A binder at this site has to cover a patch of aromatic and aliphatic side chains while also satisfying the charged groups around it, which are costly to take out of water without a partner. The site is a mostly helical surface on a bacterial DNA-binding transcriptional regulator of the MarR family, and the binder is a nanobody. All structures here are computer models, and all effects on binding are predicted from them, not measured.

Target sequence: MTVVLYSTILYSMEVEEIKTYGGFLISQIKQLQGRAFEKMLKESGIDAFNGAQGRILYVLWERESLTISEIGHLTSLAKTTLTGMLDRMEESGLVERTADKKNRRQVIISITDKARRYKEEYDSVSERMNELFYKGFKKEEVDVFEDMLRHIIGNLEE

Starting nanobody: QVQLVESGGGLVQAGGSLRLSCAASGLTPFVKAMGWFRQAPGKEREFVAAIGYNGKTNYADSVKGRFTISRDNSKNTQYLQMNSLKPEDTAVYYCAAGWRYKFSSVDEVDYWGQGTQVTVSS

A model of the two together, with the target as the first chain:
Amino acid sequence: MTVVLYSTILYSMEVEEIKTYGGFLISQIKQLQGRAFEKMLKESGIDAFNGAQGRILYVLWERESLTISEIGHLTSLAKTTLTGMLDRMEESGLVERTADKKNRRQVIISITDKARRYKEEYDSVSERMNELFYKGFKKEEVDVFEDMLRHIIGNLEE
Amino acid sequence: QVQLVESGGGLVQAGGSLRLSCAASGLTPFVKAMGWFRQAPGKEREFVAAIGYNGKTNYADSVKGRFTISRDNSKNTQYLQMNSLKPEDTAVYYCAAGWRYKFSSVDEVDYWGQGTQVTVSS
Repeated sequence: MTVVLYSTILYSMEVEEIKTYGGFLISQIKQLQGRAFEKMLKESGIDAFNGAQGRILYVLWERESLTISEIGHLTSLAKTTLTGMLDRMEESGLVERTADKKNRRQVIISITDKARRYKEEYDSVSERMNELFYKGFKKEEVDVFEDMLRHIIGNLEE
Repeated sequence: QVQLVESGGGLVQAGGSLRLSCAASGLTPFVKAMGWFRQAPGKEREFVAAIGYNGKTNYADSVKGRFTISRDNSKNTQYLQMNSLKPEDTAVYYCAAGWRYKFSSVDEVDYWGQGTQVTVSS
């Protein structure tokens, strides 16, 4: 913390642009969290999918069937990345494609029984990850932090 | 498990004000907006107001200028300030949450609260 910088703000002088590090820190968190989560998946015996594929399954465990567009919005994955991941997941028997009954030009992605059986183990790994991620934080601090993250995501999506 | 709990409803004289609150718990990362719908006796549930996590708001024409929706940055709570209330505002008010930043119809809501009664007397 730079005391000189923040003391200037306290006197209600013209607020100058404050150097911030949130974007860089989020990039570091993503890399570190990603590696830790991959390790926890392997330690729990989950070999059927990696962490990135697990995030797609997490969405499908919440809603059993979704269009590719809906999955893209919910995961913030680029369409080309998502399509490639779904291809591999279908080859592995984790998801399947069917035609949308309301719009036959749209493809519905549905979770398979194979993938459904991993939900409890994945939830356990996710909880273990959250314990590490938020170690030393109070509940109130976590709530504020996640609210701020949702706000930033909202800014970036508009 | 997403839970939405409304409070602040009650009986008020025409021209008066009420503030509704909705506390959310168990919100999934998919929720993009919260808002309010209402249902008067014998009528369909209708949109009132919504606020996205990006801060953008939208309102039904019938409440513009009288109602204000807001969100507490430090809580998973949203508020509906209702001013200049009219007898036609009498309804059960439902907290709503959805996966879209804007919703204006019941089809676009993914989670509902239990509702709170607002009664505006003449």

Numbering runs sequentially along each chain, not by an antibody scheme. The nanobody's CDR1 loop spans the site from target Y58 and L74 to R150 and E157. CDR2 lies along target R150, G154 and E158, and CDR3 reaches both the region around target R63 and the one around E157. Each design makes one replacement in the working design, the best nanobody so far.

Problem: What happens when F30V puts a small, branched side chain in CDR1?

Solution: The design ranks worse and is set aside. Binder F30 rests against target Y58, V59, E62 and L74, whereas the valine version cannot be placed reliably. Valine may be too small to cover this patch, but there are no new contacts to test that idea.

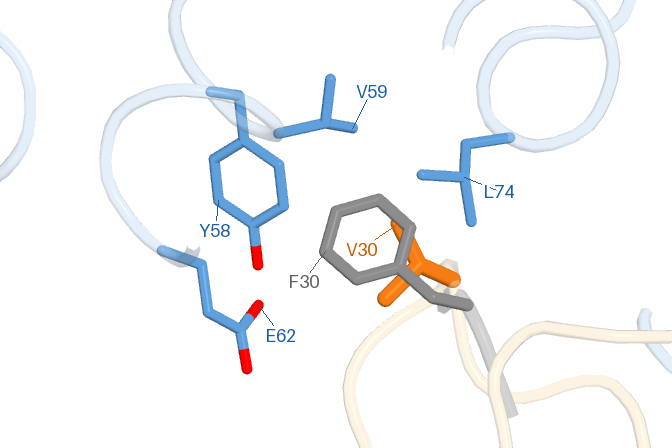
F30V is shown with the old side chain in gray, the new one in orange, and target Y58, V59, E62 and L74 in blue. Each close-up shows one of several predicted models, with close polar atoms joined by dashes; a bond that most other predictions lack is treated as absent in the text.

Problem: How does Y53P, in CDR2, affect the design?

Solution: It is predicted to impair binding, so tyrosine stays. Binder Y53 lies against target R150, and with proline the models give no dependable arrangement. Proline removes the aromatic ring and restricts the backbone, and either change could be responsible.

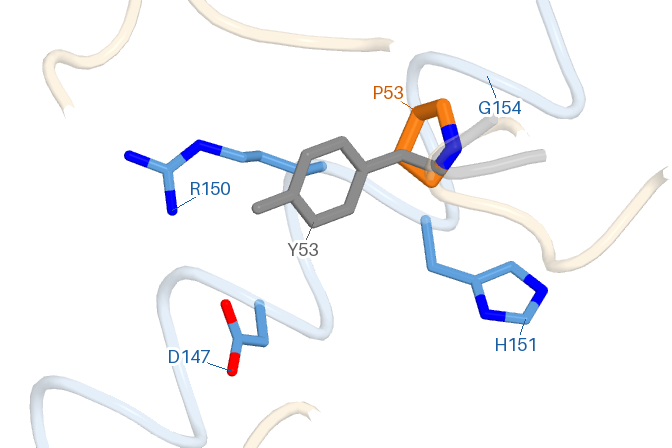
Y53P is shown beside target D147, R150, H151 and G154.

Problem: What follows from T28S, which removes a methyl group in CDR1?

Solution: The ranking is about the same, and threonine is retained. Both residues hydrogen-bond to target R150 through their backbone, a contact that should have little need of the methyl group.

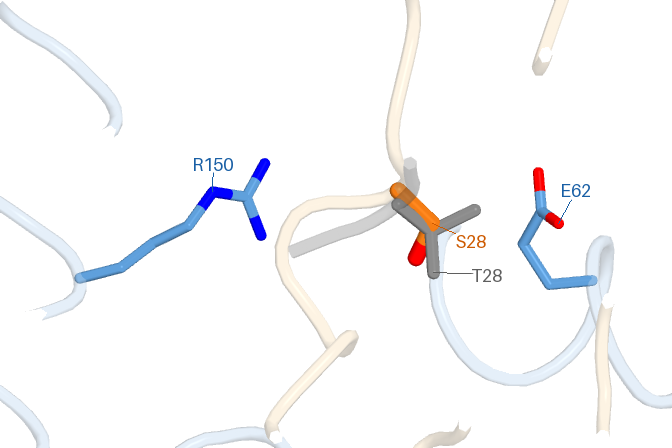
T28S appears with target E62 and R150.

Problem: K32R exchanges one positive side chain in CDR1 for another. Does it matter?

Solution: It is predicted to improve binding, and R32 enters the working design. Lysine and arginine both form a salt bridge with target E157, so the contacts alone do not explain the gain. Arginine's longer reach and broad guanidinium group may meet the carboxylate with better geometry.

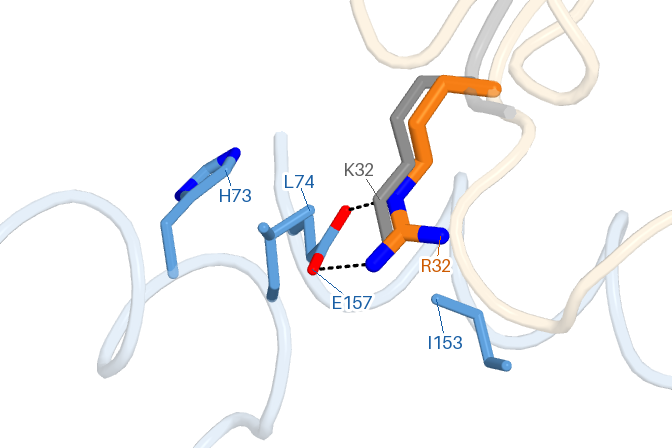
K32R is drawn among target H73, L74, I153 and E157.

Problem: How does the design fare with F30L, a leucine in CDR1?

Solution: It ranks worse and is dropped. Leucine touches target Y58, V59, E62 and L74, just as phenylalanine does. Elsewhere, binder R32 settles against target E157, while binder Y101 loses its hydrogen bond to that residue. A flat ring may fit the patch more closely than a branched chain with the same neighbours.

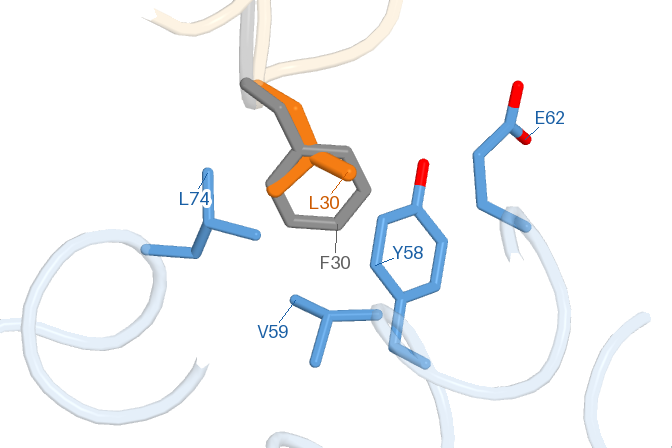
F30L faces target Y58, V59, E62 and L74.

Problem: What does enlarging the CDR2 ring with Y53W do?

Solution: It is expected to reduce affinity and is not kept. Tryptophan preserves the contact with target R150 and also touches and hydrogen-bonds to target D147, but binder Y101 loses its hydrogen bond to target E157. The bulkier ring may shift the nanobody, so that a local gain costs more elsewhere.

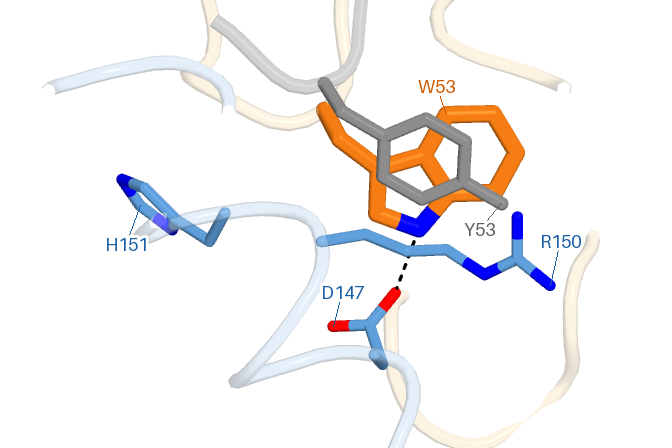
Y53W is shown near target D147, R150 and H151.

Problem: And what does shrinking a CDR3 ring with W99Y do?

Solution: Predicted binding hardly changes, and W99 remains. Tryptophan contacts target E62, R63 and L74, whereas tyrosine keeps only R63. This suggests that the wider footprint of tryptophan adds little in this design.

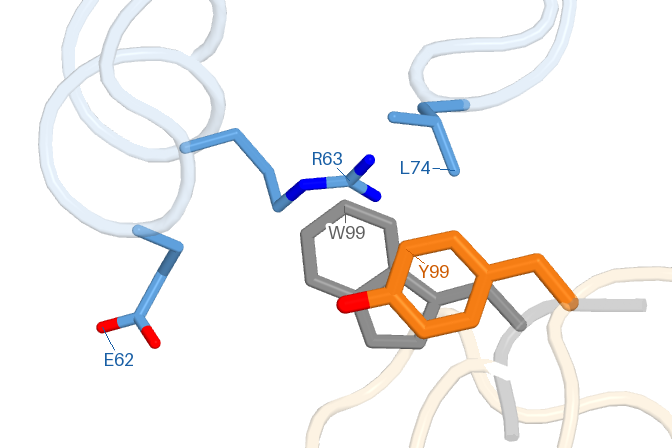
W99Y appears beside target E62, R63 and L74.

Problem: F30H puts a smaller, polar ring in CDR1. What is the result?

Solution: The design ranks worse, leaving F30 in place. Histidine hydrogen-bonds to target E62 and still touches L74, but gives up Y58 and V59. Binder T28 gains contact with target E62, binder N54 bonds to the backbone of target G154, and binder W99 trades target E62 and R63 for E70. The new interactions apparently do not repay the lost nonpolar coverage.

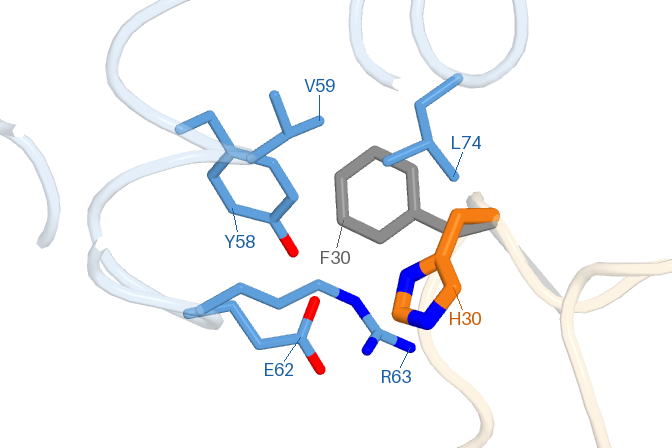
F30H is drawn with target Y58, V59, E62, R63 and L74.

Problem: How does the larger ring of F30W compare?

Solution: It ranks about level, so the working design keeps phenylalanine. Tryptophan covers the same target residues, Y58, V59, E62 and L74, while binder W99 exchanges target E62 for E70. The patch seems to accept a large, mostly nonpolar ring without rewarding extra size.

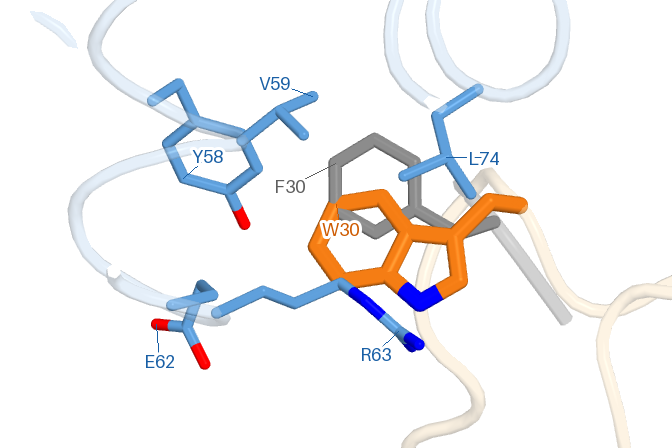
F30W is shown against target Y58, V59, E62, R63 and L74.

Problem: What does Y53P do in CDR2 now that the nanobody carries R32?

Solution: It is again predicted to impair binding and is discarded. This time proline can be placed, touching target R150 as tyrosine does. Binder N54 gains contact with target H151 and a hydrogen bond to N155, and the binder's framework residue N73 bonds to target D147. However, binder W99 leaves target E62, and binder Y101 loses its bond to target E157. Proline may reshape CDR2 at the expense of CDR3.

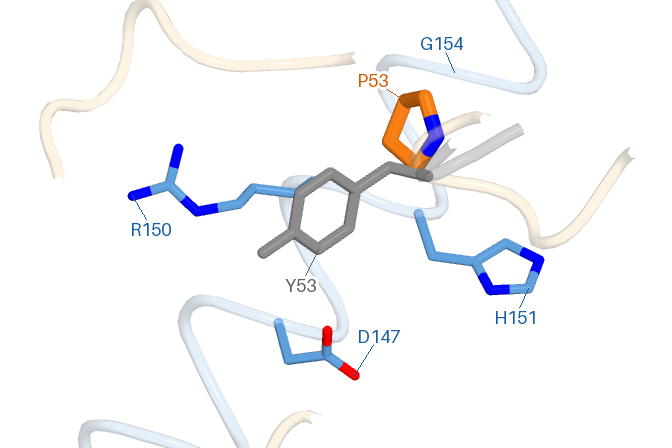
Y53P appears with target D147, R150, H151 and G154.

Problem: What happens when Y101Q exchanges a CDR3 ring for a flexible amide?

Solution: The replacement is expected to enhance affinity and joins R32 in the working design. Glutamine keeps tyrosine's contact with target G154 and its hydrogen bond to target E157, but no longer presses against E157. Binder R32 now lies against target I153 and E157. The slimmer side chain plausibly makes room for arginine while preserving the polar link.

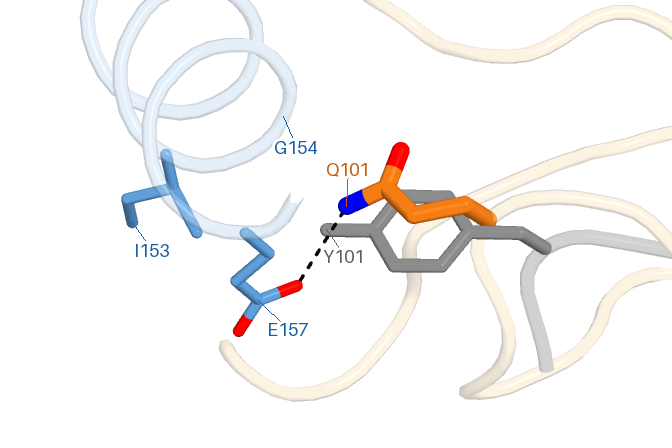
Y101Q is drawn beside target I153, G154 and E157.

Problem: How does a positive charge in CDR1, introduced by F30K, change the ranking?

Solution: The design ranks far worse and is rejected. Lysine forms a salt bridge with target E62 and touches V59, E62 and L74, but loses Y58. Binder W99 gains a backbone hydrogen bond to target H73 and loses contact with target E62. The salt bridge probably cannot offset removing the ring and putting a charge among nonpolar side chains.

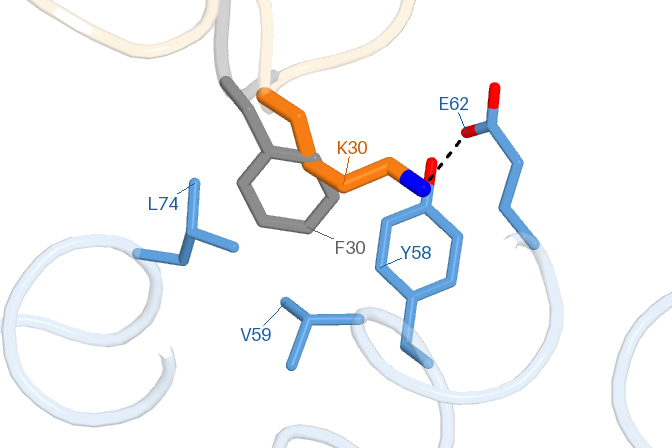
F30K is shown among target Y58, V59, E62 and L74.

Problem: R100Y swaps a charged CDR3 residue for an aromatic one. What follows?

Solution: The design ranks better and becomes the working design. Arginine has no consistent partner on the target, whereas tyrosine rests against target H73. Binder W99 leaves target E62 but gains contact with L66 and a backbone hydrogen bond to H73, and binder D110 adds a backbone hydrogen bond to target R63. The ring may help seat the whole loop.

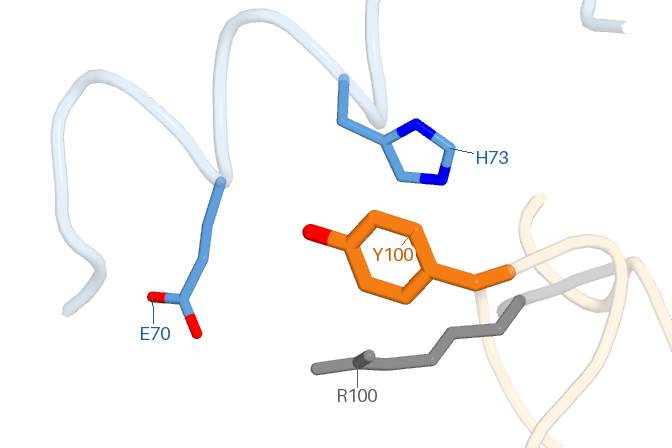
R100Y appears near target E70 and H73.

Problem: What is the effect of Y100L, an aliphatic side chain at the same position?

Solution: It is expected to reduce affinity, so Y100 stays. Leucine only grazes target H73. Binder W99 returns from target L66 to E62, and binder D110 loses its backbone bond to target R63. This partial reversal suggests that the loop benefits from the ring's shape more than from nonpolar character alone.

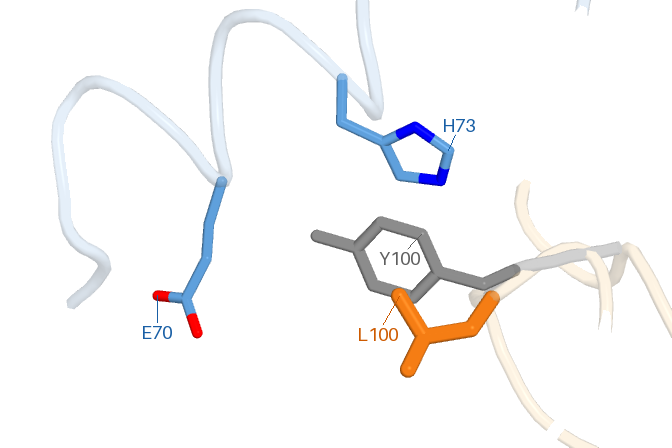
Y100L is drawn with target E70 and H73.

Problem: T28V turns a CDR1 hydroxyl into a methyl group. How does the design respond?

Solution: Predicted affinity is essentially unchanged, and T28 is kept. The backbone hydrogen bond to target R150 persists with valine, as it does with serine, which suggests that the main chain does the work here.

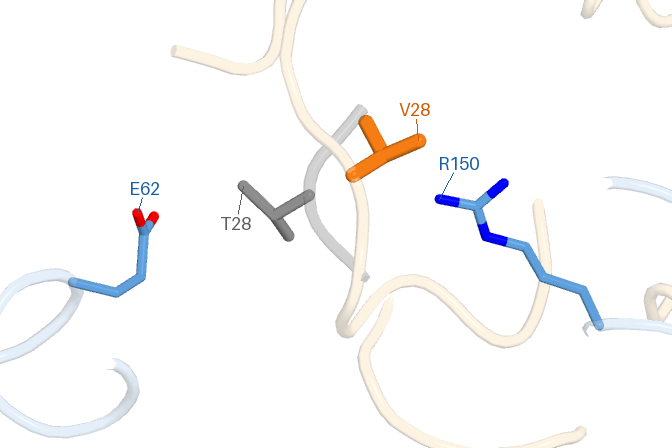
T28V is shown beside target E62 and R150.

Problem: What comes of R32F, which puts an aromatic ring in place of a charge in CDR1?

Solution: It is predicted to impair binding greatly, and arginine remains. Binder R32 lies against target I153 and E157 and forms a salt bridge with the latter, while the phenylalanine design yields no trustworthy placement. Loss of the charge pair, which lysine and arginine both supply, is a likely cause.

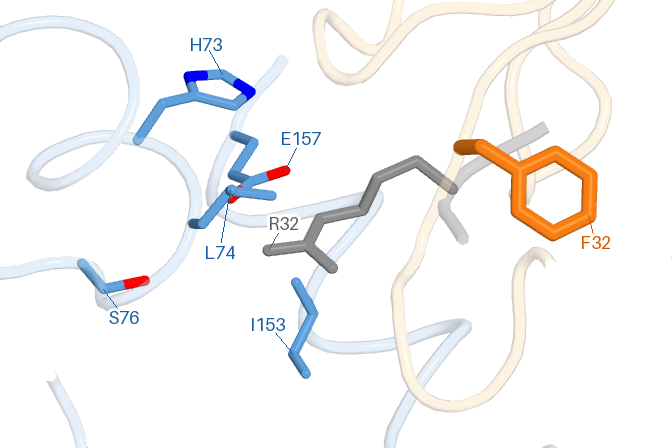
R32F appears among target H73, L74, S76, I153 and E157.

Problem: How does F30I, an isoleucine in CDR1, fare?

Solution: It ranks worse and is not adopted. Isoleucine reaches target E62 and L74 but misses Y58 and V59. Binder N54 gains a backbone hydrogen bond to target H151, and binder W99 touches target E70. As with valine and leucine, a branched chain seems a poor substitute for a broad ring.

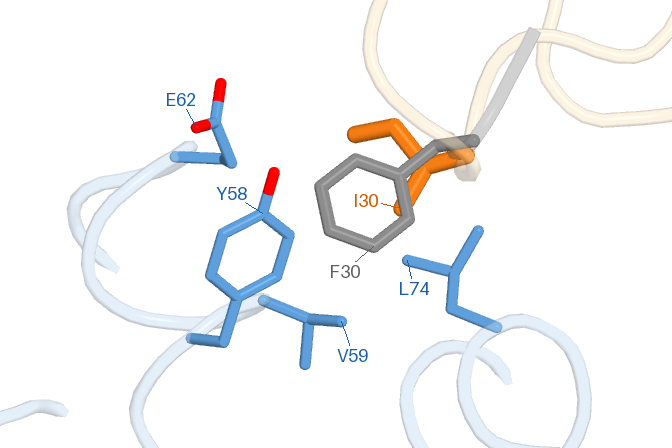
F30I is drawn against target Y58, V59, E62 and L74.

The best design overall carries K32R, R100Y and Y101Q. It ranks far better than the starting nanobody, and its interface is predicted with moderate confidence.

Final nanobody: QVQLVESGGGLVQAGGSLRLSCAASGLTPFVRAMGWFRQAPGKEREFVAAIGYNGKTNYADSVKGRFTISRDNSKNTQYLQMNSLKPEDTAVYYCAAGWYQKFSSVDEVDYWGQGTQVTVSS

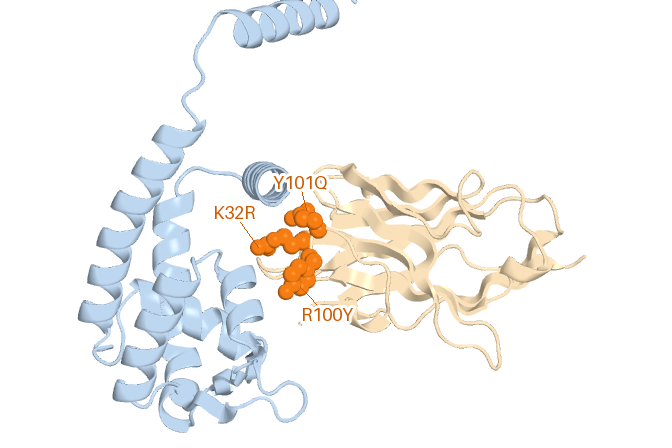
The whole final complex is shown with the target in pale blue, the binder in pale orange, and the side chains from K32R, R100Y and Y101Q as orange spheres.

Against this target, the predictions favor a large, nonpolar aromatic ring at binder position 30, phenylalanine or tryptophan, over target Y58, V59, E62 and L74. They favor a positive residue at binder position 32, preferably arginine, paired with target E157, and glutamine over tyrosine at position 101 to bond to the same glutamate. Tyrosine is the best residue tried at binder position 100, against target H73, and at binder position 53, against target R150.

Binder positions 28 and 99 tolerate the conservative replacements tried. The final model also keeps salt bridges from binder K56, R71 and D110 to target E158, D147 and R63, respectively, although no replacement tests their worth. On the binder, the predictions argue against aliphatic, small polar or charged side chains at 30, phenylalanine in place of the charge at 32, proline or tryptophan at 53, and leucine at 100, even where such a replacement brings a new hydrogen bond or salt bridge.